# Reading an antibody interface on a Marinobacter plasmid stabilization protein

The starting design was an antibody Fv modelled against a largely helical surface of a plasmid stabilization system protein from Marinobacter.

Target sequence: MHPLWKVEFSQKASSDFDDIILHTAENFGQHQAERYSRLIANCIKELSEYGPLHPLARNRPELIACAQSMRIQRQGQRAKHIVFFTAVTAPTTQKILILRLLHESMDFGEHL

Starting design: VH: EVTLKESGPALVKPTQTLTLTCTFSGFYLYFGVLSVGWIRQPPGKALEWLANIRFEFIISYNPSLKNRLTISKDTSKNQVVLTMTNMDPVDTATYYCARVYKSSFDVWGQGTMVTVSS VL: DIQMTQSPSSLSASVGDRVTITCLASEDIDNKVAWYQQKPGKAPKLLIYAATKLASGVPSRFSGSGSGTDYTLTISSLQPEDFATYYCQQGHNVLATFGGGTKVEIK

Backbone model:
């Protein structure tokens, strides 16, 4: 049984999430936006359960020190967005801070 | 069109625990992704933020009240529940739930008046 | 905790006047400011979000400005239906804080 990590969104990550869902609804319809929102929610729930040792997490020190990334996917099917996060382990706190949700086509260094 | 409605007791005795429910309707997105907050307003006084929740596990509380507050979300019932312990007459207020969007509250319920008295 | 100091606490103005309401944050809040209108007995209504963006259905006589710690709501030409109390709200660092409110009375 995995200890739960407290997940927080940064201001930018919260805005990224809202923009992704709005964009999906505008270009692909509300049904697709609902499906994608569930996919993202499930991936973040996995991160809250596994923490920084999630099997799909990758260290990204070339972008930001102590940052990690995880691609949004379901059962091996890769989606277009990548979660960027950092983990904080204090004696009384296990916390994941979601830094950004970026489309795979973006220059990650320019947006972090 | 998204609507929210608060429900719960209108009268609570001092020291009791208040439980309020916010029910969402008319939305098209997976309810888990909606960010929901609670705000209260004592009669004749300013608005005071209490808590926000997104999914079932991304939660923030007003730091001055966090030891008394618990917020939870039941995505199967389209409901958010706020629990506030150790009620006092100073907690008498109208309680609102609202949708959070871009760090703002863009859709509000009509509010429910909660009176705390002996 | 970030404090929001809203001023004035009340004002009286005539129809057609330009009205300005200000909020001062205790630290830089990076334009994470919303403005609300509340009429007696009603829930608040969002007017402005992200310091300057007009919410859907809100008349263009409402505008927001400012940066850093200083933010302003302006009503360019006050209308009779604008009698209300106005609140600012900061949303920085995943918390929220409301200002004390400004009651606008129409002469």
């Amino acid at each position: 049984m995995h200890p739960l990590w407290k997940v927080e969104f940064s201001q930018k990550a919260s805005s990224d999430f809202d923009d992704i869902i709005l964009h999906t609804a505008e270009n692909f319809g509300q049904h697709q936006a609902e499906r994608y929102s569930r996919l993202i929610a499930n991936c973040i729930k996995e991160l809250s359960e596994y923490g920084p040792l999630h099997p799909l997490a990758r260290n990204r020190p070339e972008l930001i020190a102590c940052a990690q990334s995880m691609r949004i996917q379901r059962q091996g099917q890769r989606a277009k967005h990548i979660v960027f996060f950092t983990a904080v382990t204090a004696p009384t706190t296990q916390k994941i801070l979601i830094l950004r949700l970026l489309h795979e086509s973006m220059d990650f260094g320019e947006h972090l | 069109e998204v609507t929210l409605k608060e429900s719960g007791p209108a009268l609570v005795k001092p020291t009791q625990t208040l439980t309020l429910t916010c029910t969402f309707s008319g939305f098209y997105l997976y309810f888990g992704v909606l960010s929901v907050g609670w705000i209260r307003q004592p009669p004749g006084k300013a608005l005071e933020w209490l808590a926000n929740i997104r999914f079932e596990f991304i939660i923030s509380y007003n730091p001055s009240l966090k030891n008394r507050l618990t917020i939870s979300k039941d995505t199967s019932k389209n409901q958010v529940v706020l629990t506030m312990t150790n009620m006092d007459p100073v907690d008498t207020a109208t309680y609102y739930c609202a949708r959070v969007y871009k760090s703002s509250f863009d859709v509000w319920g009509q509010g429910t008046m909660v009176t705390v008295s002996s | 905790d970030i404090q929001m100091t809203q001023s004035p606490s009340s004002l009286s103005a005539s129809v057609g006047d330009r009205v300005t309401i200000t909020c001062l944050a205790s630290e830089d809040i990076d334009n994470k400011v919303a403005w609300y209108q509340q009429k007696p007995g009603k829930a608040p209504k969002l007017l402005i979000y992200a310091a300057t963006k007009l919410a859907s259905g809100v008349p263009s006589r409402f505008s927001g400005s400012g940066s850093g710690t200083d933010y302003t709501l302006t009503i360019s030409s006050l209308q009779p239906e604008d009698f209300a109390t106005y609140y600012c709200q900061q949303g920085h660092n995943v918390l929220a804080t409301f200002g004390g409110g400004t009651k606008v009375e129409i002469k």

Every structure here, like every gain or loss in binding, was a computational estimate rather than a measurement. Residues are numbered sequentially along each chain, not by an antibody scheme. Binder residues carry VH or VL, and unlabelled residues belong to the target.

CDR-H2 covered a mostly hydrophobic patch. VH Phe55 lay against Phe17 and Ala41, VH Phe57 against Ile44 and Lys45, and VH Ile58 against Val7 and Phe9, while VH Arg54 formed a salt bridge with Asp18. CDR-H1 reached Phe17, Ala33, Ser37 and Arg38. CDR-H3 followed the helix from Gln11 to Asp19, and VL also met Gln11. Each round was compared with the incumbent, the best design up to that point.

## 1. VH Ile58Met

Binding with VH Ile58Met was predicted to worsen. The isoleucine had rested on the strand residues Val7 and Phe9, whereas methionine kept Phe9 but traded Val7 for Ser14 and Phe17. Elsewhere, VH Lys102 lost its hydrogen bond to Ser15 and its salt bridge with Asp19. A flexible, unbranched side chain may have suited the strand less well.

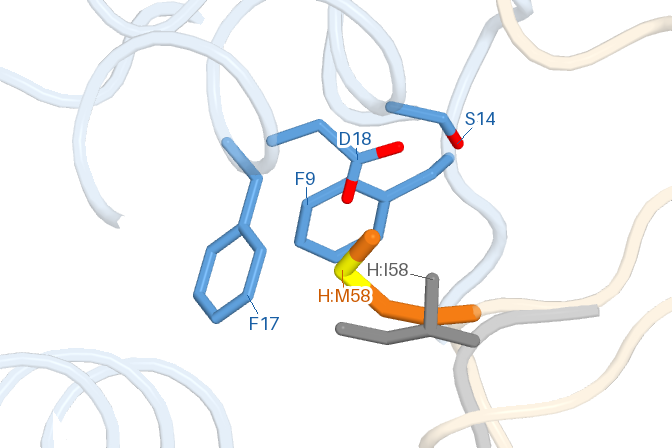
VH Ile58Met, with the old binder laid onto the new pose, showing the old side chain in gray, the new in orange, and target Phe9, Ser14, Phe17 and Asp18 in blue. Dashes in these pictures mark polar contacts in a single prediction; the description keeps to bonds found in a majority of the models.

## 2. VH Arg54Gly

According to the prediction, the VH Arg54Gly variant bound far worse than the incumbent. Arginine had both leaned on Phe17 and paired its charge with Asp18. Glycine has no side chain for either job, which probably explained the drop, although the variant could not be placed reliably on the target.

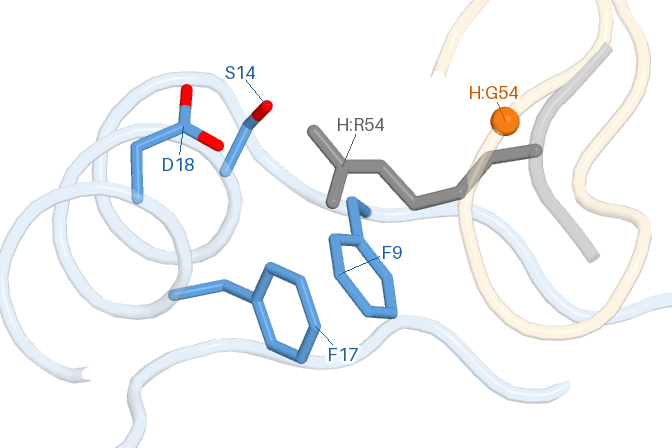
VH Arg54Gly laid onto the earlier pose, beside target Phe9, Ser14, Phe17 and Asp18.

## 3. VH Phe57Asn

Given VH Phe57Asn, the variant was expected to fall far short of the incumbent in binding. The ring had covered Ile44 and Lys45, whose long hydrocarbon stem also offers nonpolar surface. No trustworthy pose emerged with asparagine, which was probably too small and polar for this patch.

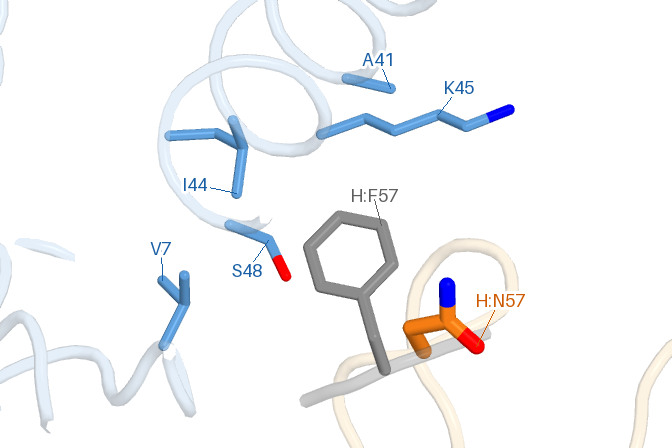
VH Phe57Asn near target Ala41, Ile44 and Lys45.

## 4. VH Tyr30Ser

With VH Tyr30Ser applied, predicted binding was enhanced, and the swap was carried forward. In CDR-H1, the tyrosine had pressed against Arg38, which serine only grazed, while VH Val33 gained contact with Glu34. Removing a bulky ring may have let the loop settle more comfortably along the helix.

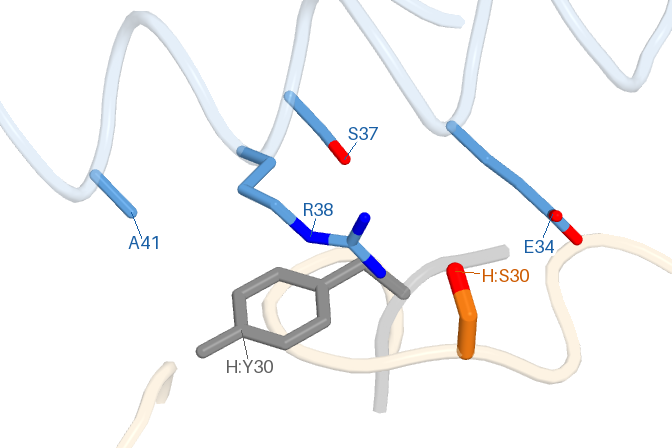
VH Tyr30Ser alongside target Glu34, Ser37, Arg38 and Ala41.

## 5. VH Phe31Gln + VH Phe55Val + VL Gly91Gln

Here is what VH Phe31Gln + VH Phe55Val + VL Gly91Gln did: it sharply lowered computed affinity. VH Phe31 had rested on Arg38, but glutamine merely brushed Arg38 and Asn42. VH Val55 lost Phe17 and scarcely reached Ala41. Neither residue at VL 91 held a steady contact.

The pose shifted, bringing VH Phe27 onto Glu34 and VH Val33 onto Ser37. Losing two aromatic surfaces was a plausible cause of the decline, but no single swap could be blamed.

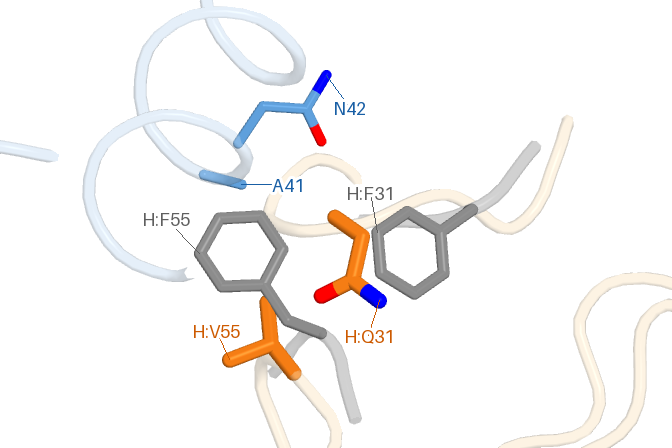
VH Phe31Gln + VH Phe55Val near target Ala41 and Asn42, with the old binder laid onto the new pose.

## 6. VH Tyr101Gly

With VH Tyr101Gly in place, the target was predicted to be engaged far worse than by the incumbent. This CDR-H3 tyrosine had touched Asp18 in the starting design but had no stable partner in the incumbent, and the variant's pose was uncertain. The contacts therefore did not explain the loss, though glycine may have made the loop too flexible.

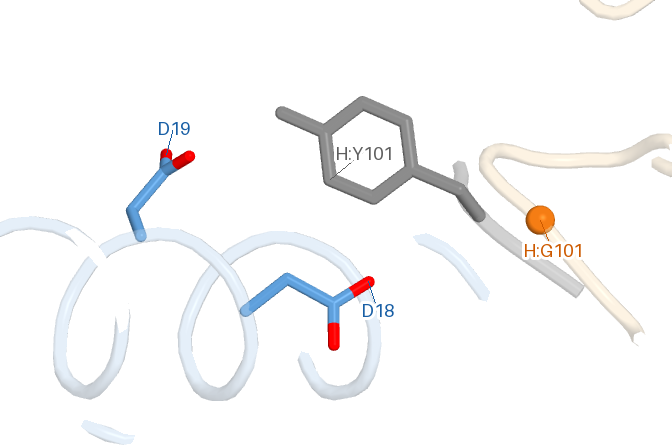
VH Tyr101Gly beside target Asp18 and Asp19.

## 7. VH Ile58Leu

Modelled binding with VH Ile58Leu worsened. Both isomers lay against Phe9, so the contacts did not separate them. Taken with the methionine result, this suggested that isoleucine's shape, branched close to the backbone, mattered beyond its hydrophobicity.

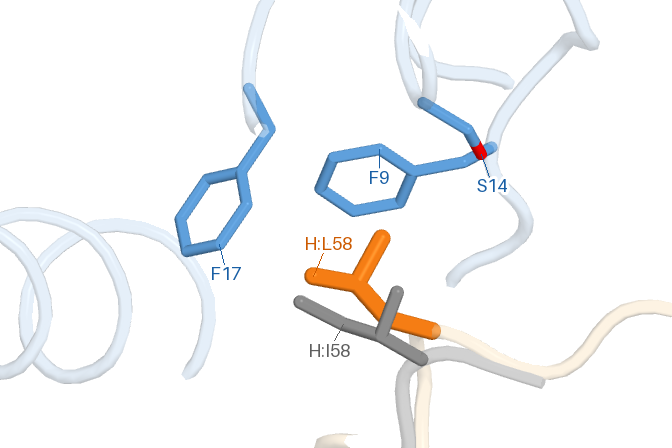
VH Ile58Leu near target Phe9, Ser14 and Phe17, with the old binder laid onto the new pose.

## 8. VH Val33Asn

The prediction had the VH Val33Asn variant binding far worse than the incumbent. This CDR-H1 valine had sat against Glu34, and earlier against Phe17 and Ser37. Asparagine left the binder without a dependable placement, perhaps because burying an amide is costly without well-positioned hydrogen-bond partners.

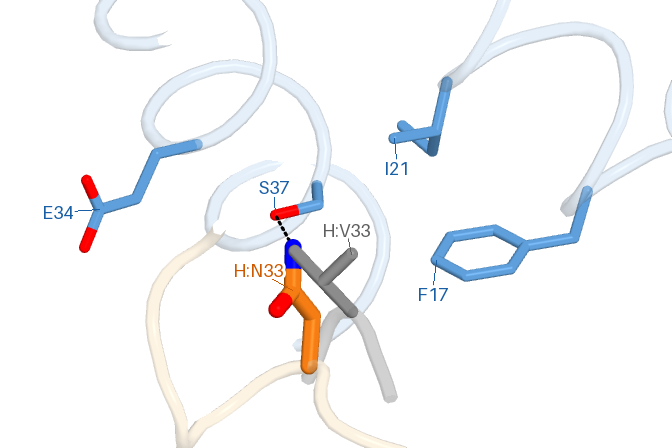
VH Val33Asn among target Phe17, Ile21, Glu34 and Ser37.

## 9. VL Lys32Thr

Given VL Lys32Thr, the variant was expected to surpass the incumbent in binding by a wide margin, and it took over. The CDR-L1 lysine had made no consistent contact in the incumbent. Threonine settled against Gln11, and VH Lys102 regained a backbone hydrogen bond to Asp18. A short, neutral side chain may have fitted better while also removing positive charge near the target's Lys12.

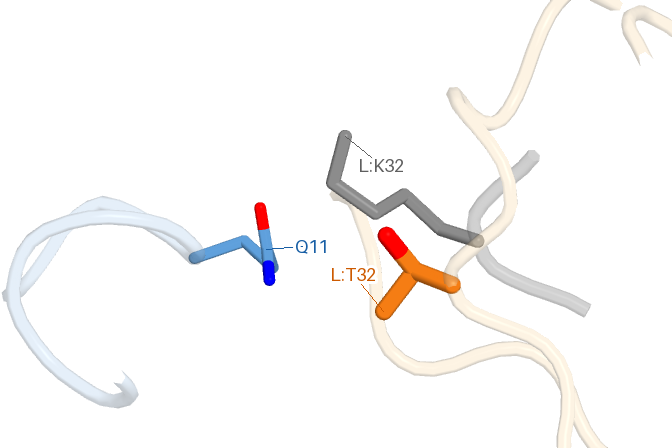
VL Lys32Thr next to target Gln11.

## 10. VH Ser103Gln

With VH Ser103Gln applied, computed binding was reduced. The CDR-H3 serine had only skimmed Gln11 and Ser14, whereas glutamine lay against Gln11 and hydrogen-bonded to its backbone. These added contacts did not account for the result. Possibly they failed to repay the cost of immobilizing a longer polar side chain and stripping away its water.

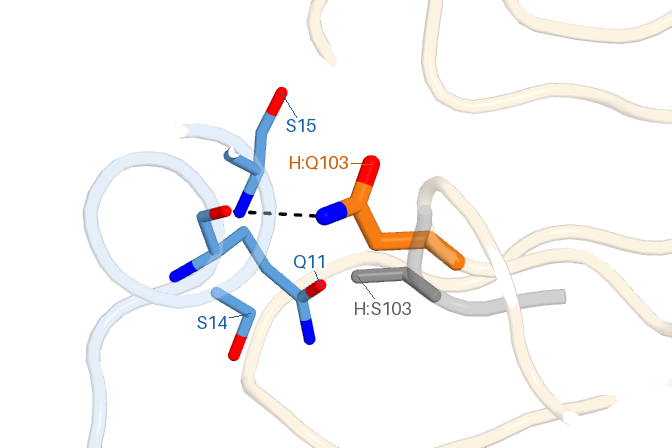
VH Ser103Gln beside target Gln11, Ser14 and Ser15.

## 11. VH Tyr28Ser + VH Ser104Gly + VL Ala96Leu

What VH Tyr28Ser + VH Ser104Gly + VL Ala96Leu did was raise predicted affinity, so all three swaps were kept. VH 28 grazed Gln30 before and after, and VH 104 had no steady contact either way. In CDR-L3, VL Leu96 reached Gln11, where alanine had lacked a lasting partner.

The pose moved as well. VH Arg54 gained hydrogen bonds to the side chain and backbone of Ser14, and VH Ile58 met Glu8, while VH Lys102 let go of Ser15 and VL Thr32 left Gln11. Leucine may have filled a gap, but the credit belonged to the combination.

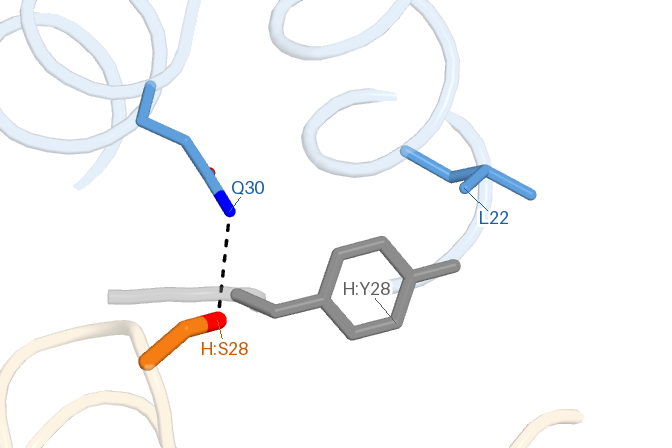
VH Tyr28Ser near target Leu22 and Gln30.

## 12. VH Ser30Tyr + VH Phe57Tyr + VH Tyr101Val

With VH Ser30Tyr + VH Phe57Tyr + VH Tyr101Val in place, modelled engagement of the target was far worse than the incumbent's. VH Ser30 had by now formed side-chain and backbone hydrogen bonds to Glu34, which tyrosine exchanged for contact with Ile21. VH Tyr57 kept Lys45 and hydrogen-bonded to the Ala41 backbone, but lost Ile44. VH Val101 hardly reached Asp18, where the ring had rested, and VH Arg54 added packing against Ser14. Each swap gave something up, so their shares remained unresolved.

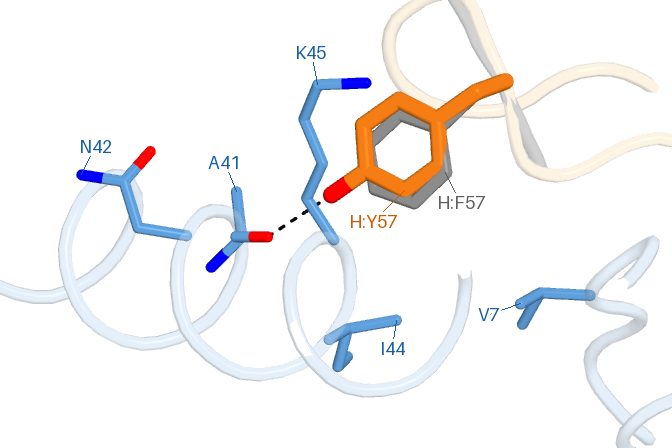
VH Phe57Tyr near target Ala41, Asn42, Ile44 and Lys45.

## 13. VH Phe57Val + VH Ser103Gln + VL Asp30Trp

Binding with VH Phe57Val + VH Ser103Gln + VL Asp30Trp was predicted to worsen greatly. In the incumbent, VH Phe57 covered Ile44 and Lys45, VH Ser103 brushed Gln11 and Ser15, and VL Asp30 lay against Lys12 in a salt bridge. The variant gave no reliable pose to inspect. The glutamine swap had already been unfavorable alone, and removing a ring and a complementary charge plausibly added to the cost.

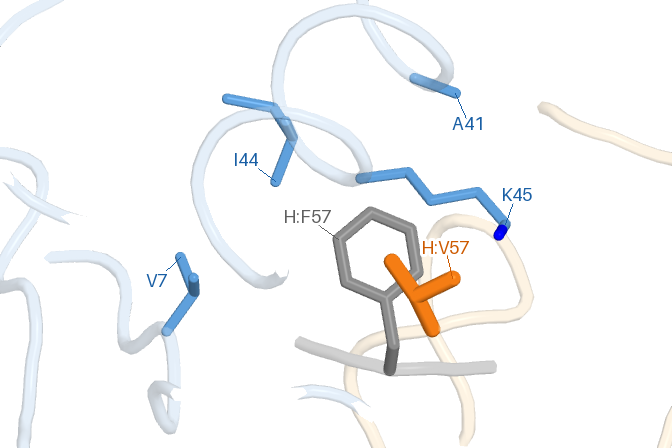
VH Phe57Val beside target Val7, Ala41, Ile44 and Lys45.

## 14. VH Arg54Phe

According to the prediction, the VH Arg54Phe variant bound worse than the incumbent. Arginine had contacted Phe9 and Phe17, hydrogen-bonded to Ser14 and paired with Asp18. Phenylalanine offered only packing, against Phe9 and Ser14. VH Ser103 gained a hydrogen bond to the Gln11 backbone, while VL Asn93 lost its own. Read alongside glycine's larger drop in an earlier design, this suggested that bulk could replace only part of arginine's role.

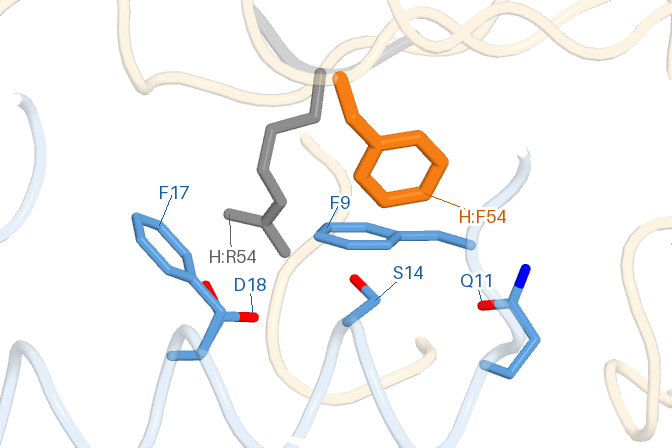
VH Arg54Phe among target Phe9, Gln11, Ser14, Phe17 and Asp18.

## 15. VH Leu29Gly + VH Tyr101Trp + VL Asn93Asp

Given VH Leu29Gly + VH Tyr101Trp + VL Asn93Asp, binding was expected to fall far short of the incumbent's. VH Gly29 gave up leucine's light touches on Ile21, Gln30, Ala33 and Glu34. VH Trp101 rested on Asp18 as tyrosine had, and VL Asp93 lacked asparagine's backbone-to-backbone hydrogen bond with Gln11.

VH Lys102 recovered its bond to Ser15, but VH Val33 left Phe17 and VH Arg54 lost its bonds to Ser14. The disturbance spread beyond the swapped positions and could not be traced to any one of them.

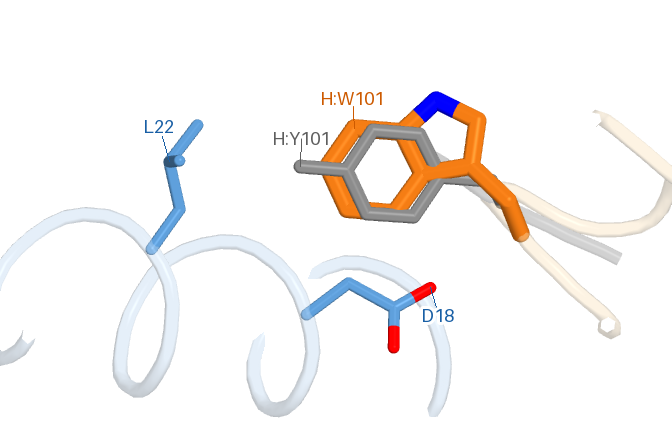
VH Tyr101Trp next to target Asp18 and Leu22.

## The best design and what the target wanted

The round 11 variant ranked highest, with predicted binding far better than the start's. It carried VH Tyr28Ser + VH Tyr30Ser + VH Ser104Gly + VL Lys32Thr + VL Ala96Leu, and its interface was modelled with confidence, although the framework's VH Lys66 sat near the like-charged Lys95.

Final design: VH: EVTLKESGPALVKPTQTLTLTCTFSGFSLSFGVLSVGWIRQPPGKALEWLANIRFEFIISYNPSLKNRLTISKDTSKNQVVLTMTNMDPVDTATYYCARVYKSGFDVWGQGTMVTVSS VL: DIQMTQSPSSLSASVGDRVTITCLASEDIDNTVAWYQQKPGKAPKLLIYAATKLASGVPSRFSGSGSGTDYTLTISSLQPEDFATYYCQQGHNVLLTFGGGTKVEIK

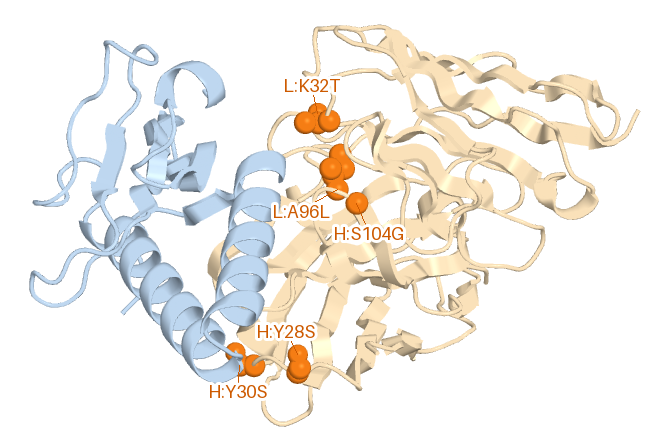
The whole final complex, with the target pale blue, the binder pale orange and the side chains that differ from the start as orange spheres.

The predictions favored an interface built around CDR-H2: arginine at VH 54 for Ser14, Asp18 and the nearby rings, phenylalanine at VH 57 for Ile44 and Lys45, and isoleucine at VH 58 for the strand around Phe9. Phenylalanine at VH 55 covered Phe17 and Ala41, though it was replaced only in combination. Around this core, they favored nonpolar valine at VH 33, aromatic tyrosine at VH 101, and small, neutral residues at VH 30, VH 103 and especially VL 32.

The best model also paired VL Asp30 with Lys12 and VH Lys102 with Asp19, and met Gln11 with VL Leu96 and the backbone of VL Asn93, though none of these was tested alone. The predictions disfavored glycine at VH 54 or VH 101, asparagine at the hydrophobic positions VH 33 and VH 57, and even close substitutes for VH Ile58. They also argued against enlarging VH Ser30 or VH Ser103 merely to touch more of the target.